# Fitting a nanobody to a Caulobacter polyketide cyclase family protein

A surface rich in aromatic and aliphatic side chains poses a problem of shape. Covering it releases ordered water, but a partner must fit without crowding it or stranding polar groups. The target here, a Caulobacter protein of the polyketide cyclase/dehydrase and lipid transport family, presented such a site across its strands, helices and loops. All structures and binding outcomes below were computed, and none was measured.

Target sequence: MILETEIDIAAPPTKVWRTLSEFGAYPRWHPHWEIEGVPVQGARLYIRIGSNPEKRMRVRARVIGMAPGEEVAFRSGPFFARSYEYFRLEPSKRGTLLRHTNEITGLAALQFKFKEEYEKLVRIYDFRLEALAKYVTTSTPLKAVARSRPRTRI

Starting nanobody: QVQLVESGGGLVQPGGSLRLSCAASGFTFSDYDMAWFRQAPGKEREGVSWLGRNGSPTTYVDSVKDRFTISRHNANNTVYLQMNMLKPEDTAIYYCAALRYNLDYGLLTVLEYWGQGTQVTVSS

In silico complex, binder last:
């Protein structure tokens, strides 16, 4: 199962990349994550997750992609059921096009194929992309234009 | 306390049949997907069959399709694996698992309970 969302951000790619790659600074912009670990290929992470910062739970993850200025990627879940998340950026006319791809594999993929679960995930993913865009543009003259386009086919 | 107890393993000749059982206790059985995994000597643990809560859907690894059948009986908190036409390649420790998946904010977590395993040996 694959979910895709994207946003066109009115900020230079270097600023968007810095925001994505500074794991220690995630609490400044990310609505749900606080990362423990380093932005290095293969690194093991603990990510504290939840909407209430006082009650977050700690989840294991791994950096599976780190191409500076281009991609950061995370893996979670056990060997029989995994979630892969890819954040890829490229220049655009207005600044930066940021794409998020979430691939869910193994036994878990059968559970998340229902339309209601898919739509909930897309809304959460859109919300965090918008939070990133707001953060990187708050000191920039131009505001981000959110272009959230969930992939309608799995 | 959560327990999964497998039974029904043993030694069988090629072409034979076995029925594995897994008795579950200490959790709400109907809320979990049930699965069988196996680990052959010198190999990594692999999924064999998966049965969703409420009896559907089912999935099998290709090497056991049409030979193995997974089922569950929620009233007795038991999952079964009927194994027919057994081959030497099916020799492994078979594990019962109870699984529940959460995808929270992009991160996959699994609440998982495992049995101790039961040996299946297919040999002449």
């Amino acid at each position: 199962m694959i979910l895709e969302t994207e946003i066109d951000i009115a900020a230079p790619p270097t600023k968007v990349w810095r925001t994505l790659s500074e794991f220690g600074a995630y609490p400044r912009w990310h609505p749900h994550w606080e990362i423990e670990g380093v932005p290095v290929q293969g690194a093991r992470l603990y990510i504290r997750i939840g909407s209430n910062p006082e009650k977050r739970m700690r989840v294991r993850a791994r950096v599976i992609g780190m191409a500076p200025g281009e991609e950061v990627a995370f893996r979670s879940g056990p060997f029989f059921a995994r979630s892969y998340e890819y954040f890829r950026l490229e220049p655009s006319k207005r600044g930066t096009l940021l794409r998020h791809t979430n691939e869910i594999t193994g036994l878990a993929a059968l559970q998340f194929k229902f339309k209601e679960e898919y739509e909930k995930l897309v809304r959460i993913y859109d919300f965090r992309l918008e939070a990133l865009a707001k953060y990187v543009t708050t000191s920039t003259p131009l505001k981000a234009v959110a272009r959230s386009r969930p992939r309608t086919r799995i | 306390q959560v327990q999964l107890v497998e039974s029904g393993g043993g030694l069988v000749q090629p072409g034979g049949s076995l029925r594995l059982s897994c008795a579950a206790s200490g959790f709400t059985f109907s809320d979990y997907d049930m699965a069988w995994f196996r680990q052959a000597p010198g190999k990594e643990r692999e999924g064999v069959s998966w049965l969703g809560r409420n009896g559907s859907p089912t999935t099998y690894v290709d090497s056991v399709k049409d030979r193995f059948t997974i089922s569950r009986h929620n009233a007795n908190n038991t999952v079964y694996l009927q194994m027919n036409m057994l081959k030497p390649e099916d020799t492994a420790i078979y594990y019962c698992a109870a699984l529940r998946y959460n995808l929270d904010y992009g991160l996959l977590t699994v609440l998982e309970y495992w049995g101790q395993g039961t040996q299946v040996t297919v040999s002449s």

Numbering runs sequentially along each chain and follows no antibody scheme. In the starting model, the nanobody's CDR3 loop made most of the contacts. CDR2's Trp50 lay against the target's helical Leu107 and Leu110, while framework residues Phe37, Arg45 and Trp114 met the target loop bearing Phe79 and Phe80. All replacements were in the binder, and each trial began from the best design so far.

## Trial 1: L103P/Y105F/L107V

With L103P/Y105F/L107V, predicted binding went down. In CDR3, Leu103 had rested on the target's Ile104, Phe112 and Leu121, Tyr105 on its His32, Ile49 and Gly50, and Leu107 on its Trp33, Ile47, Val59 and Ser76. The variant had no reliable pose, so its contacts were unknown. Proline's backbone constraint or valine's shorter reach may have hurt, but the three effects could not be separated.

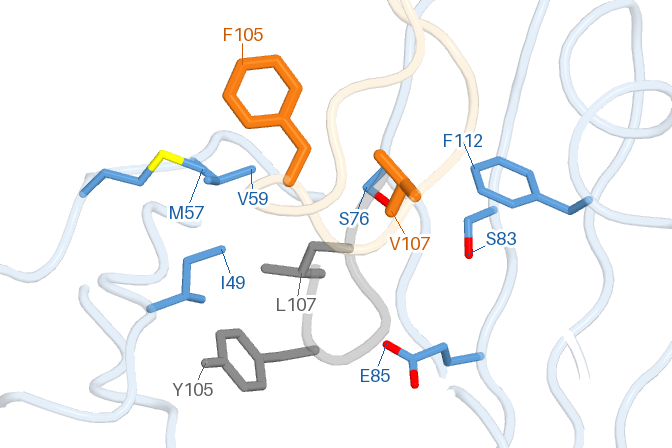
Y105F and L107V overlaid on the earlier pose near target Ile49, Val59 and Ser76, with old side chains gray, new ones orange and target residues blue. Each close-up shows one of several predicted models, with close polar atoms joined by dashes; the description keeps to bonds found in a majority of the models.

## Trial 2: D104F/G106H/L108M

In this binder, D104F/G106H/L108M sharply reduced predicted binding. Asp104 had only grazed the target, but the backbones of Gly106 and Leu108 had hydrogen-bonded to target Ser83 and Ser76, respectively. No dependable pose emerged. Glycine takes little room and permits unusual backbone angles, so histidine may have disturbed this closely held stretch of CDR3.

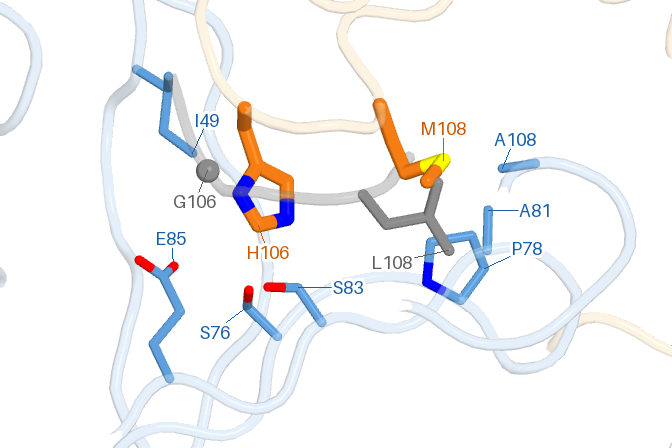
L108M and G106H near target Ser76, Ala81 and Ser83.

## Trial 3: W50Y/G106N/L107V

The W50Y/G106N/L107V variant, built from the best design so far, was the weaker binder in the prediction. It could not be placed with confidence. Tyrosine offered less nonpolar surface than Trp50 had laid against the target's helical leucines. The other replacements added a polar side chain at 106 and shortened the one at 107, so any of the three could have contributed.

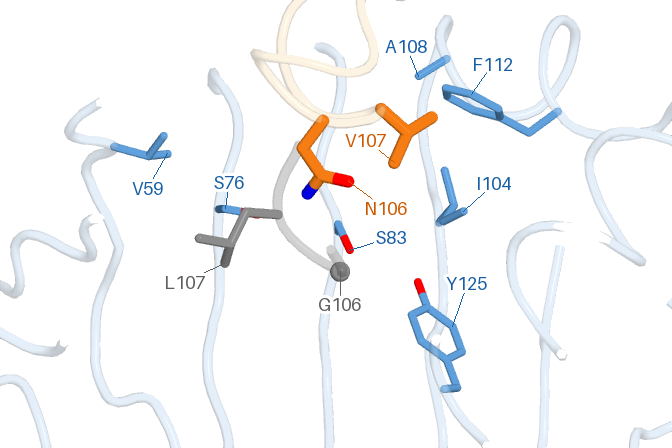
L107V and G106N overlaid on the earlier pose near target Val59, Ser76 and Ser83.

## Trial 4: L103P/L108I/E112F

L103P/L108I/E112F was a large loss for predicted binding. The binder's Leu108 had nestled against target Gly77, Ala81, Arg82 and Ala108, whereas Glu112 had scarcely reached the target. Isoleucine branches closer to the backbone than leucine, and proline restricts the backbone itself. Either might have distorted CDR3, though there was no trustworthy pose to show it.

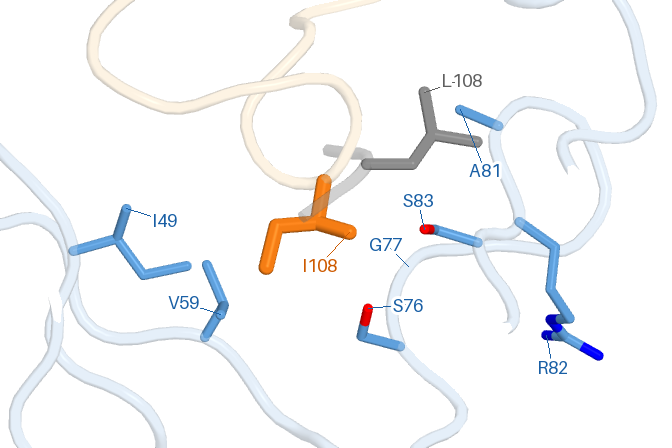
L108I near target Ser76, Gly77, Ala81 and Arg82.

## Trial 5: Y101L/G106K/L107F

For Y101L/G106K/L107F, computed binding fell. Tyr101 had contacted the target's Ala81, Leu107, Ala108, Gln111 and Phe112, but leucine found no stable partner in the shifted pose. Lys106 lay on target Ile49 in place of glycine's hydrogen bond to Ser83. The binder's Phe107 merely brushed Ser76, and the backbone of Tyr105 lost its bond to target Trp33. More hydrophobic bulk at 107 had not produced more packing.

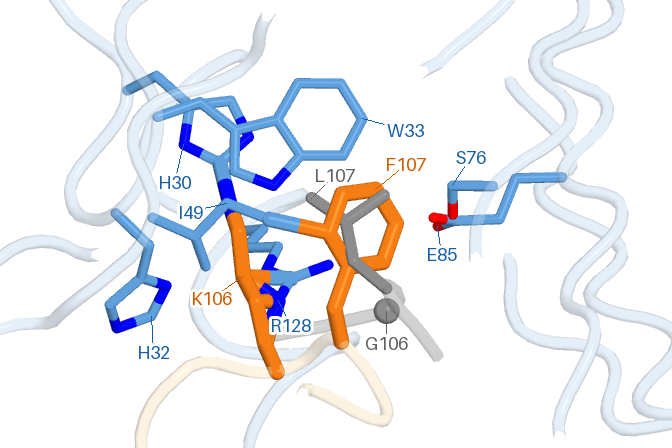
L107F and G106K near target Trp33, Ile49 and Ser76.

## Trial 6: D33T/G106M/L107N

D33T/G106M/L107N greatly reduced modelled binding. Asp33, in CDR1, had made only glancing contact with target Gln111. The pose was unresolved, but the CDR3 replacements suggested an explanation: methionine needed room that glycine had not, and asparagine brought a polar amide to a position that had faced mostly nonpolar side chains.

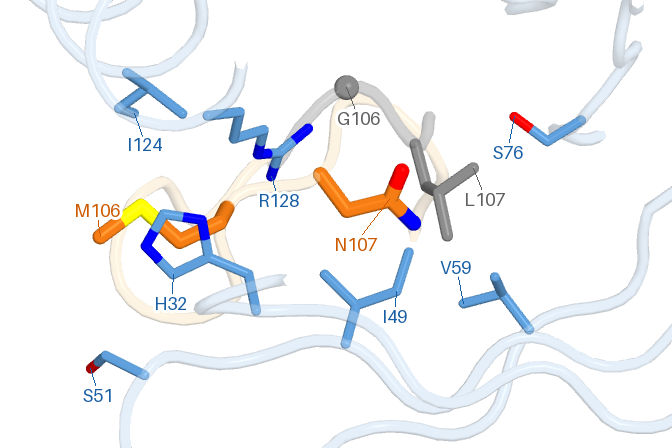
L107N and G106M near target Ile49, Val59 and Ser76.

## Trial 7: E112Y

The E112Y variant was predicted to be the stronger binder, and it became the best design so far. Glutamate at this CDR3 position had hardly touched target Pro78 and Phe80, whereas tyrosine packed against both. An aromatic ring is a natural partner for proline and phenylalanine rings.

The pose also shifted. The binder's Thr59 and the backbone of its Pro57 gained hydrogen bonds to target Gln111, while Tyr101 and Leu103 lost some packing. The benefit belonged to this one replacement, but may have come partly through that movement.

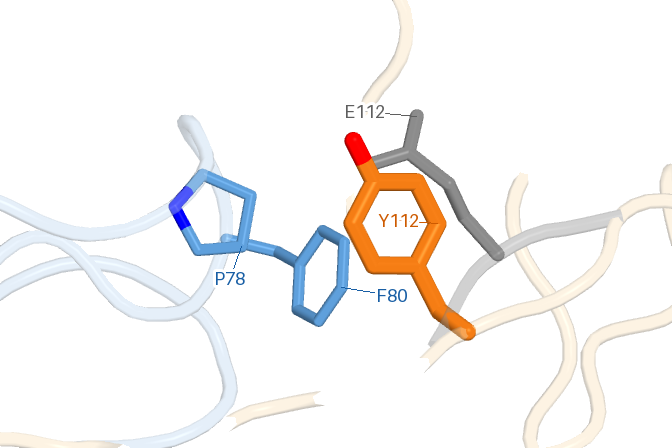
E112Y beside target Pro78 and Phe80.

## Trial 8: Y101I/L103F/T109V

Y101I/L103F/T109V was a gain for predicted binding and was carried forward. Tyr101 had by then been packing only on target Phe112, while isoleucine met the target's helical Leu107, Ala108 and Gln111. Phe103 kept leucine's contacts with target Phe112 and Leu121 and reached Ile104, giving up Glu117. Val109, which traded threonine's hydroxyl for a methyl group, retained target Met57 but not Ile49.

In the adjusted pose, the backbone of Gly106 bonded to target Tyr125. A better nonpolar fit at 101 and 103 was a plausible explanation, although no replacement was tested alone.

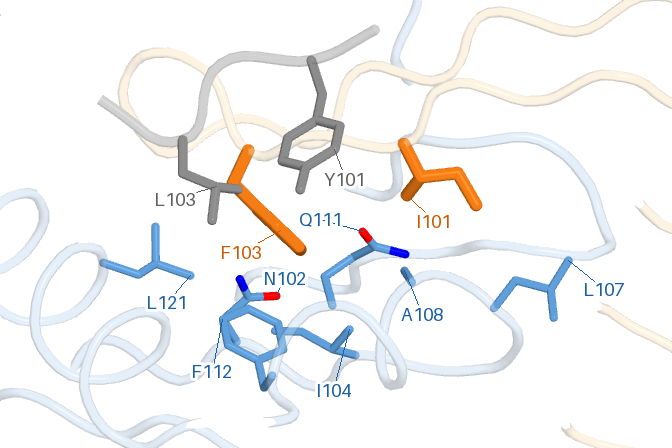
L103F and Y101I among target Ile104, Leu107, Ala108, Gln111, Phe112 and Leu121.

## Trial 9: V110Y

With V110Y, predicted binding dropped steeply. Valine had sat against target Pro78 and Phe80, but tyrosine lay on Met57 instead. The binder shifted, and Ile101 lost its contacts with the target's Leu107 and Ala108. The loop that had accepted a ring from position 112 apparently lacked room for one from 110.

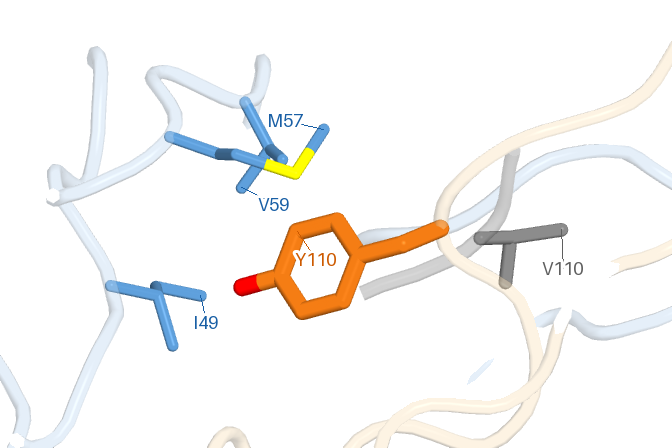
V110Y near target Ile49, Met57 and Val59, with the old binder overlaid on the new pose.

## Trial 10: N102F/Y105F/Y112E

In this binder, N102F/Y105F/Y112E boosted predicted binding, giving a new best design so far. Neither asparagine nor phenylalanine at 102 held a lasting target contact. Phe105 preserved tyrosine's packing on target His32, Ile49 and Gly50 and its backbone bond to Trp33, so the hydroxyl appeared dispensable.

Restoring Glu112 gave up most of the contact with target Pro78 and Phe80, while the binder's Asp104 gained packing on Ile49. These small changes did not clearly explain the improvement. They did show that Y105F, part of the loss in trial 1, could be tolerated in other company.

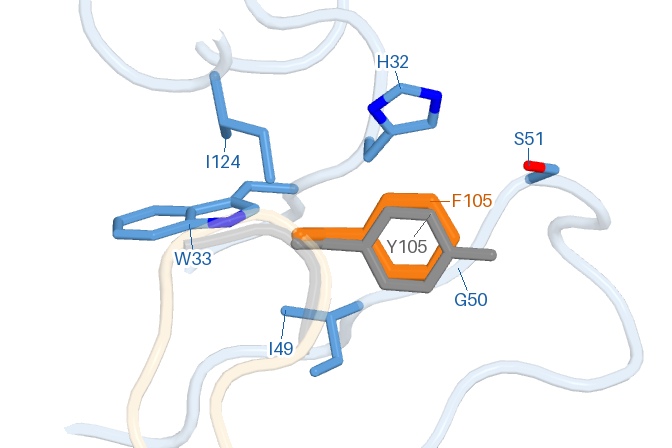
Y105F beside target His32, Trp33, Ile49 and Gly50.

## Trial 11: G55Y/F103D/L107V

The G55Y/F103D/L107V variant was by far the weaker binder in the computed comparison. Position 55, in CDR2, made no persistent contact before or after. Phe103 had packed against target Ser83, Ile104, Phe112 and Leu121, and aspartate held none of them, consistent with the cost of burying a charge. In the shifted pose, Val107 kept only target Ile49, losing Trp33, Ile47 and Val59.

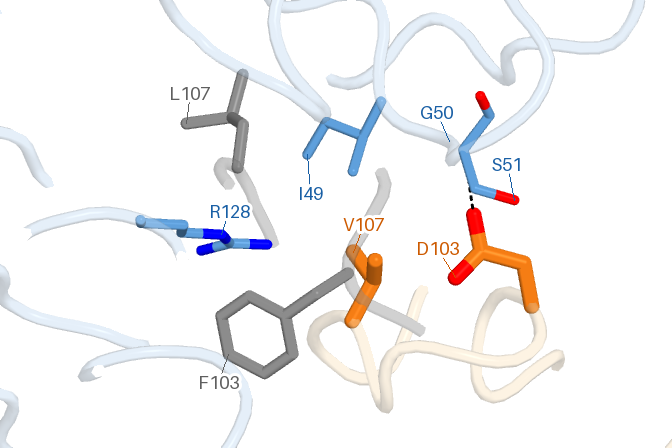
F103D and L107V with target Ile49, Gly50 and Ser51, the old binder overlaid on the new pose.

## Trial 12: F105Q/G106Y/L107Y

F105Q/G106Y/L107Y was a heavy loss for expected binding, and no convincing pose was found. It removed the ring that had covered target His32 and Ile49 and put large rings at the next two positions. Lost packing and crowding near target Trp33 were both plausible causes.

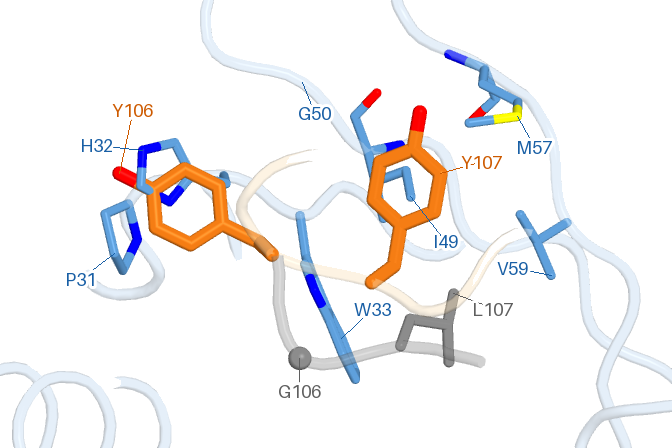
L107Y and G106Y overlaid on the earlier pose near target His32, Trp33, Ile49 and Val59.

## Trial 13: P57L/L99I/G106T

For P57L/L99I/G106T, modelled binding went far down. In CDR2, Leu57 met target Phe114 where proline had met Lys113, and in CDR3, Ile99 kept leucine's contact with target Phe80. Thr106 lost glycine's backbone bond to target Tyr125 and only skimmed Trp33, Glu85 and Arg128. Ile101 also lost packing on the target's Leu107 and Ala108. Even a modest side chain at 106 may have unsettled the loop, though threonine was not tested alone.

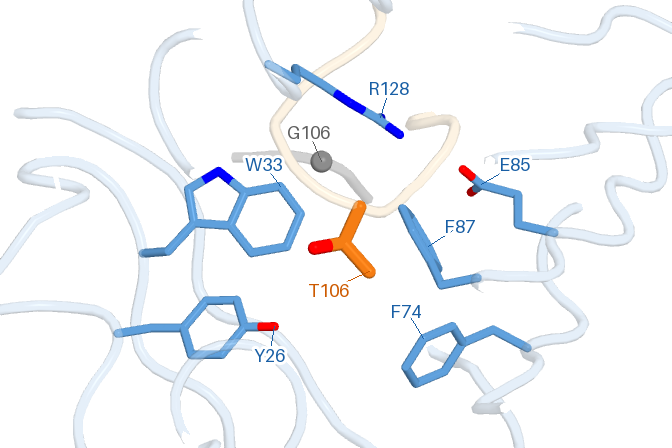
G106T near target Trp33, Glu85 and Arg128, with the old binder overlaid on the new pose.

## Trial 14: L99W/I101H/F103Y

In this binder, L99W/I101H/F103Y strongly reduced predicted binding. Tryptophan added bulk where leucine had met target Phe80. Histidine and tyrosine introduced polar groups at positions that had faced the target's Leu107 and Ile104, respectively. Crowding or unsatisfied hydrogen-bonding groups could have been responsible, but the pose was too uncertain to tell.

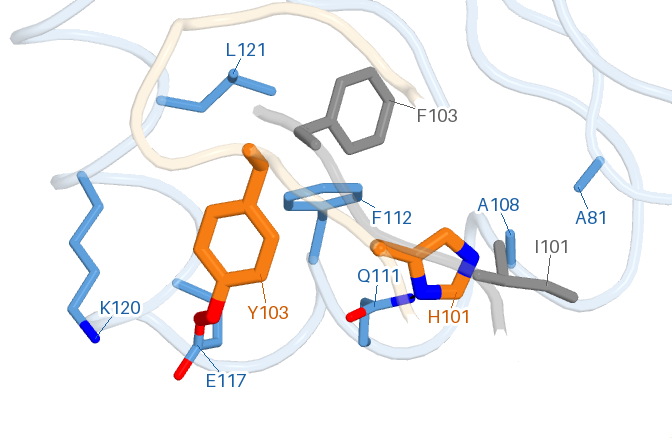
F103Y and I101H near target Ala108, Gln111, Phe112 and Leu121.

## Trial 15: L108Y

The L108Y variant was predicted to be much the weaker binder. Leucine had fitted against target Arg82, Ser83 and Ala108. Tyrosine instead hydrogen-bonded to target Trp33 and packed on Ile49, Met57 and Val59, with the nanobody in a different pose. The ring probably could not occupy leucine's space, and its new contacts did not make up for the rearrangement.

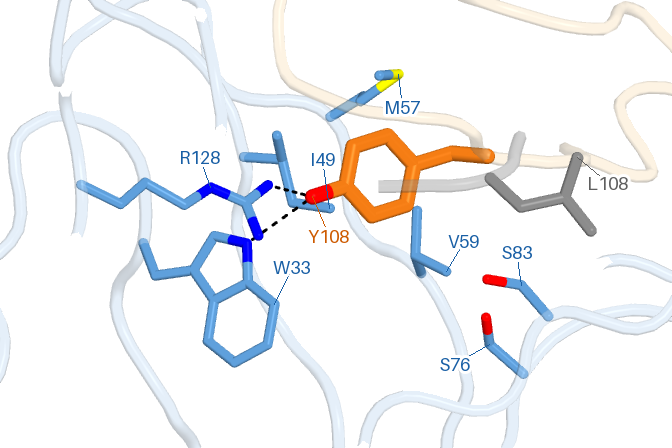
L108Y among target Trp33, Ile49, Met57 and Val59.

## The resulting design

The best design overall came from trial 10 and differed from the start by Y101I/N102F/L103F/Y105F/T109V. It was predicted to bind far better than the starting nanobody, with a confidently modelled interface.

Final nanobody: QVQLVESGGGLVQPGGSLRLSCAASGFTFSDYDMAWFRQAPGKEREGVSWLGRNGSPTTYVDSVKDRFTISRHNANNTVYLQMNMLKPEDTAIYYCAALRIFFDFGLLVVLEYWGQGTQVTVSS

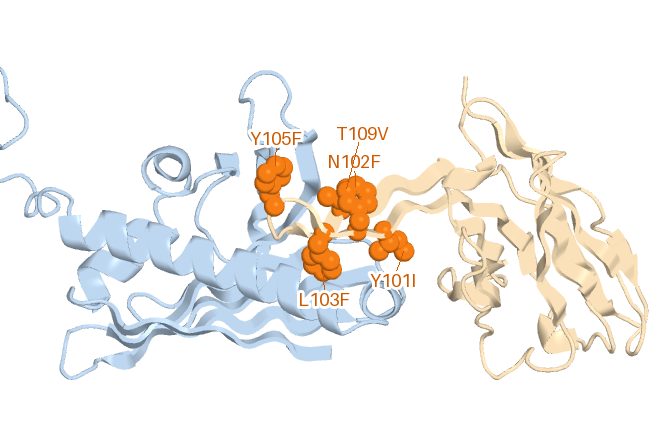
The final complex, with the target pale blue, the binder pale orange and side chains that differ from the start as orange spheres.

## What this target wants from a binder

The predictions favored a CDR3 with closely fitted nonpolar side chains. Ile101 covered the target's helical Leu107 and Ala108, Phe103 met its Ile104, Phe112 and Leu121, and Phe105 lay over its His32 and Ile49. These three arrived alongside other replacements, so their individual worth remained uncertain.

The predictions also favored keeping the binder's Gly106, whose backbone bonded to the target, and its Leu107, which packed on target Trp33, Ile47, Ile49 and Val59. Every variant that changed either fared worse, although each carried other replacements too. Around this core, the binder's Trp50 covered the helical leucines, while its Leu99, Val110 and aromatic framework residues enclosed target Phe80.

The clearest things to avoid were tyrosines at binder positions 108 and 110, each of which alone caused a large predicted loss where a smaller aliphatic residue had fitted. Polar groups at 101, 103 or 107 and proline at 103 were disfavored more tentatively. Tyrosine at 112 helped in one background, but the best design did without it.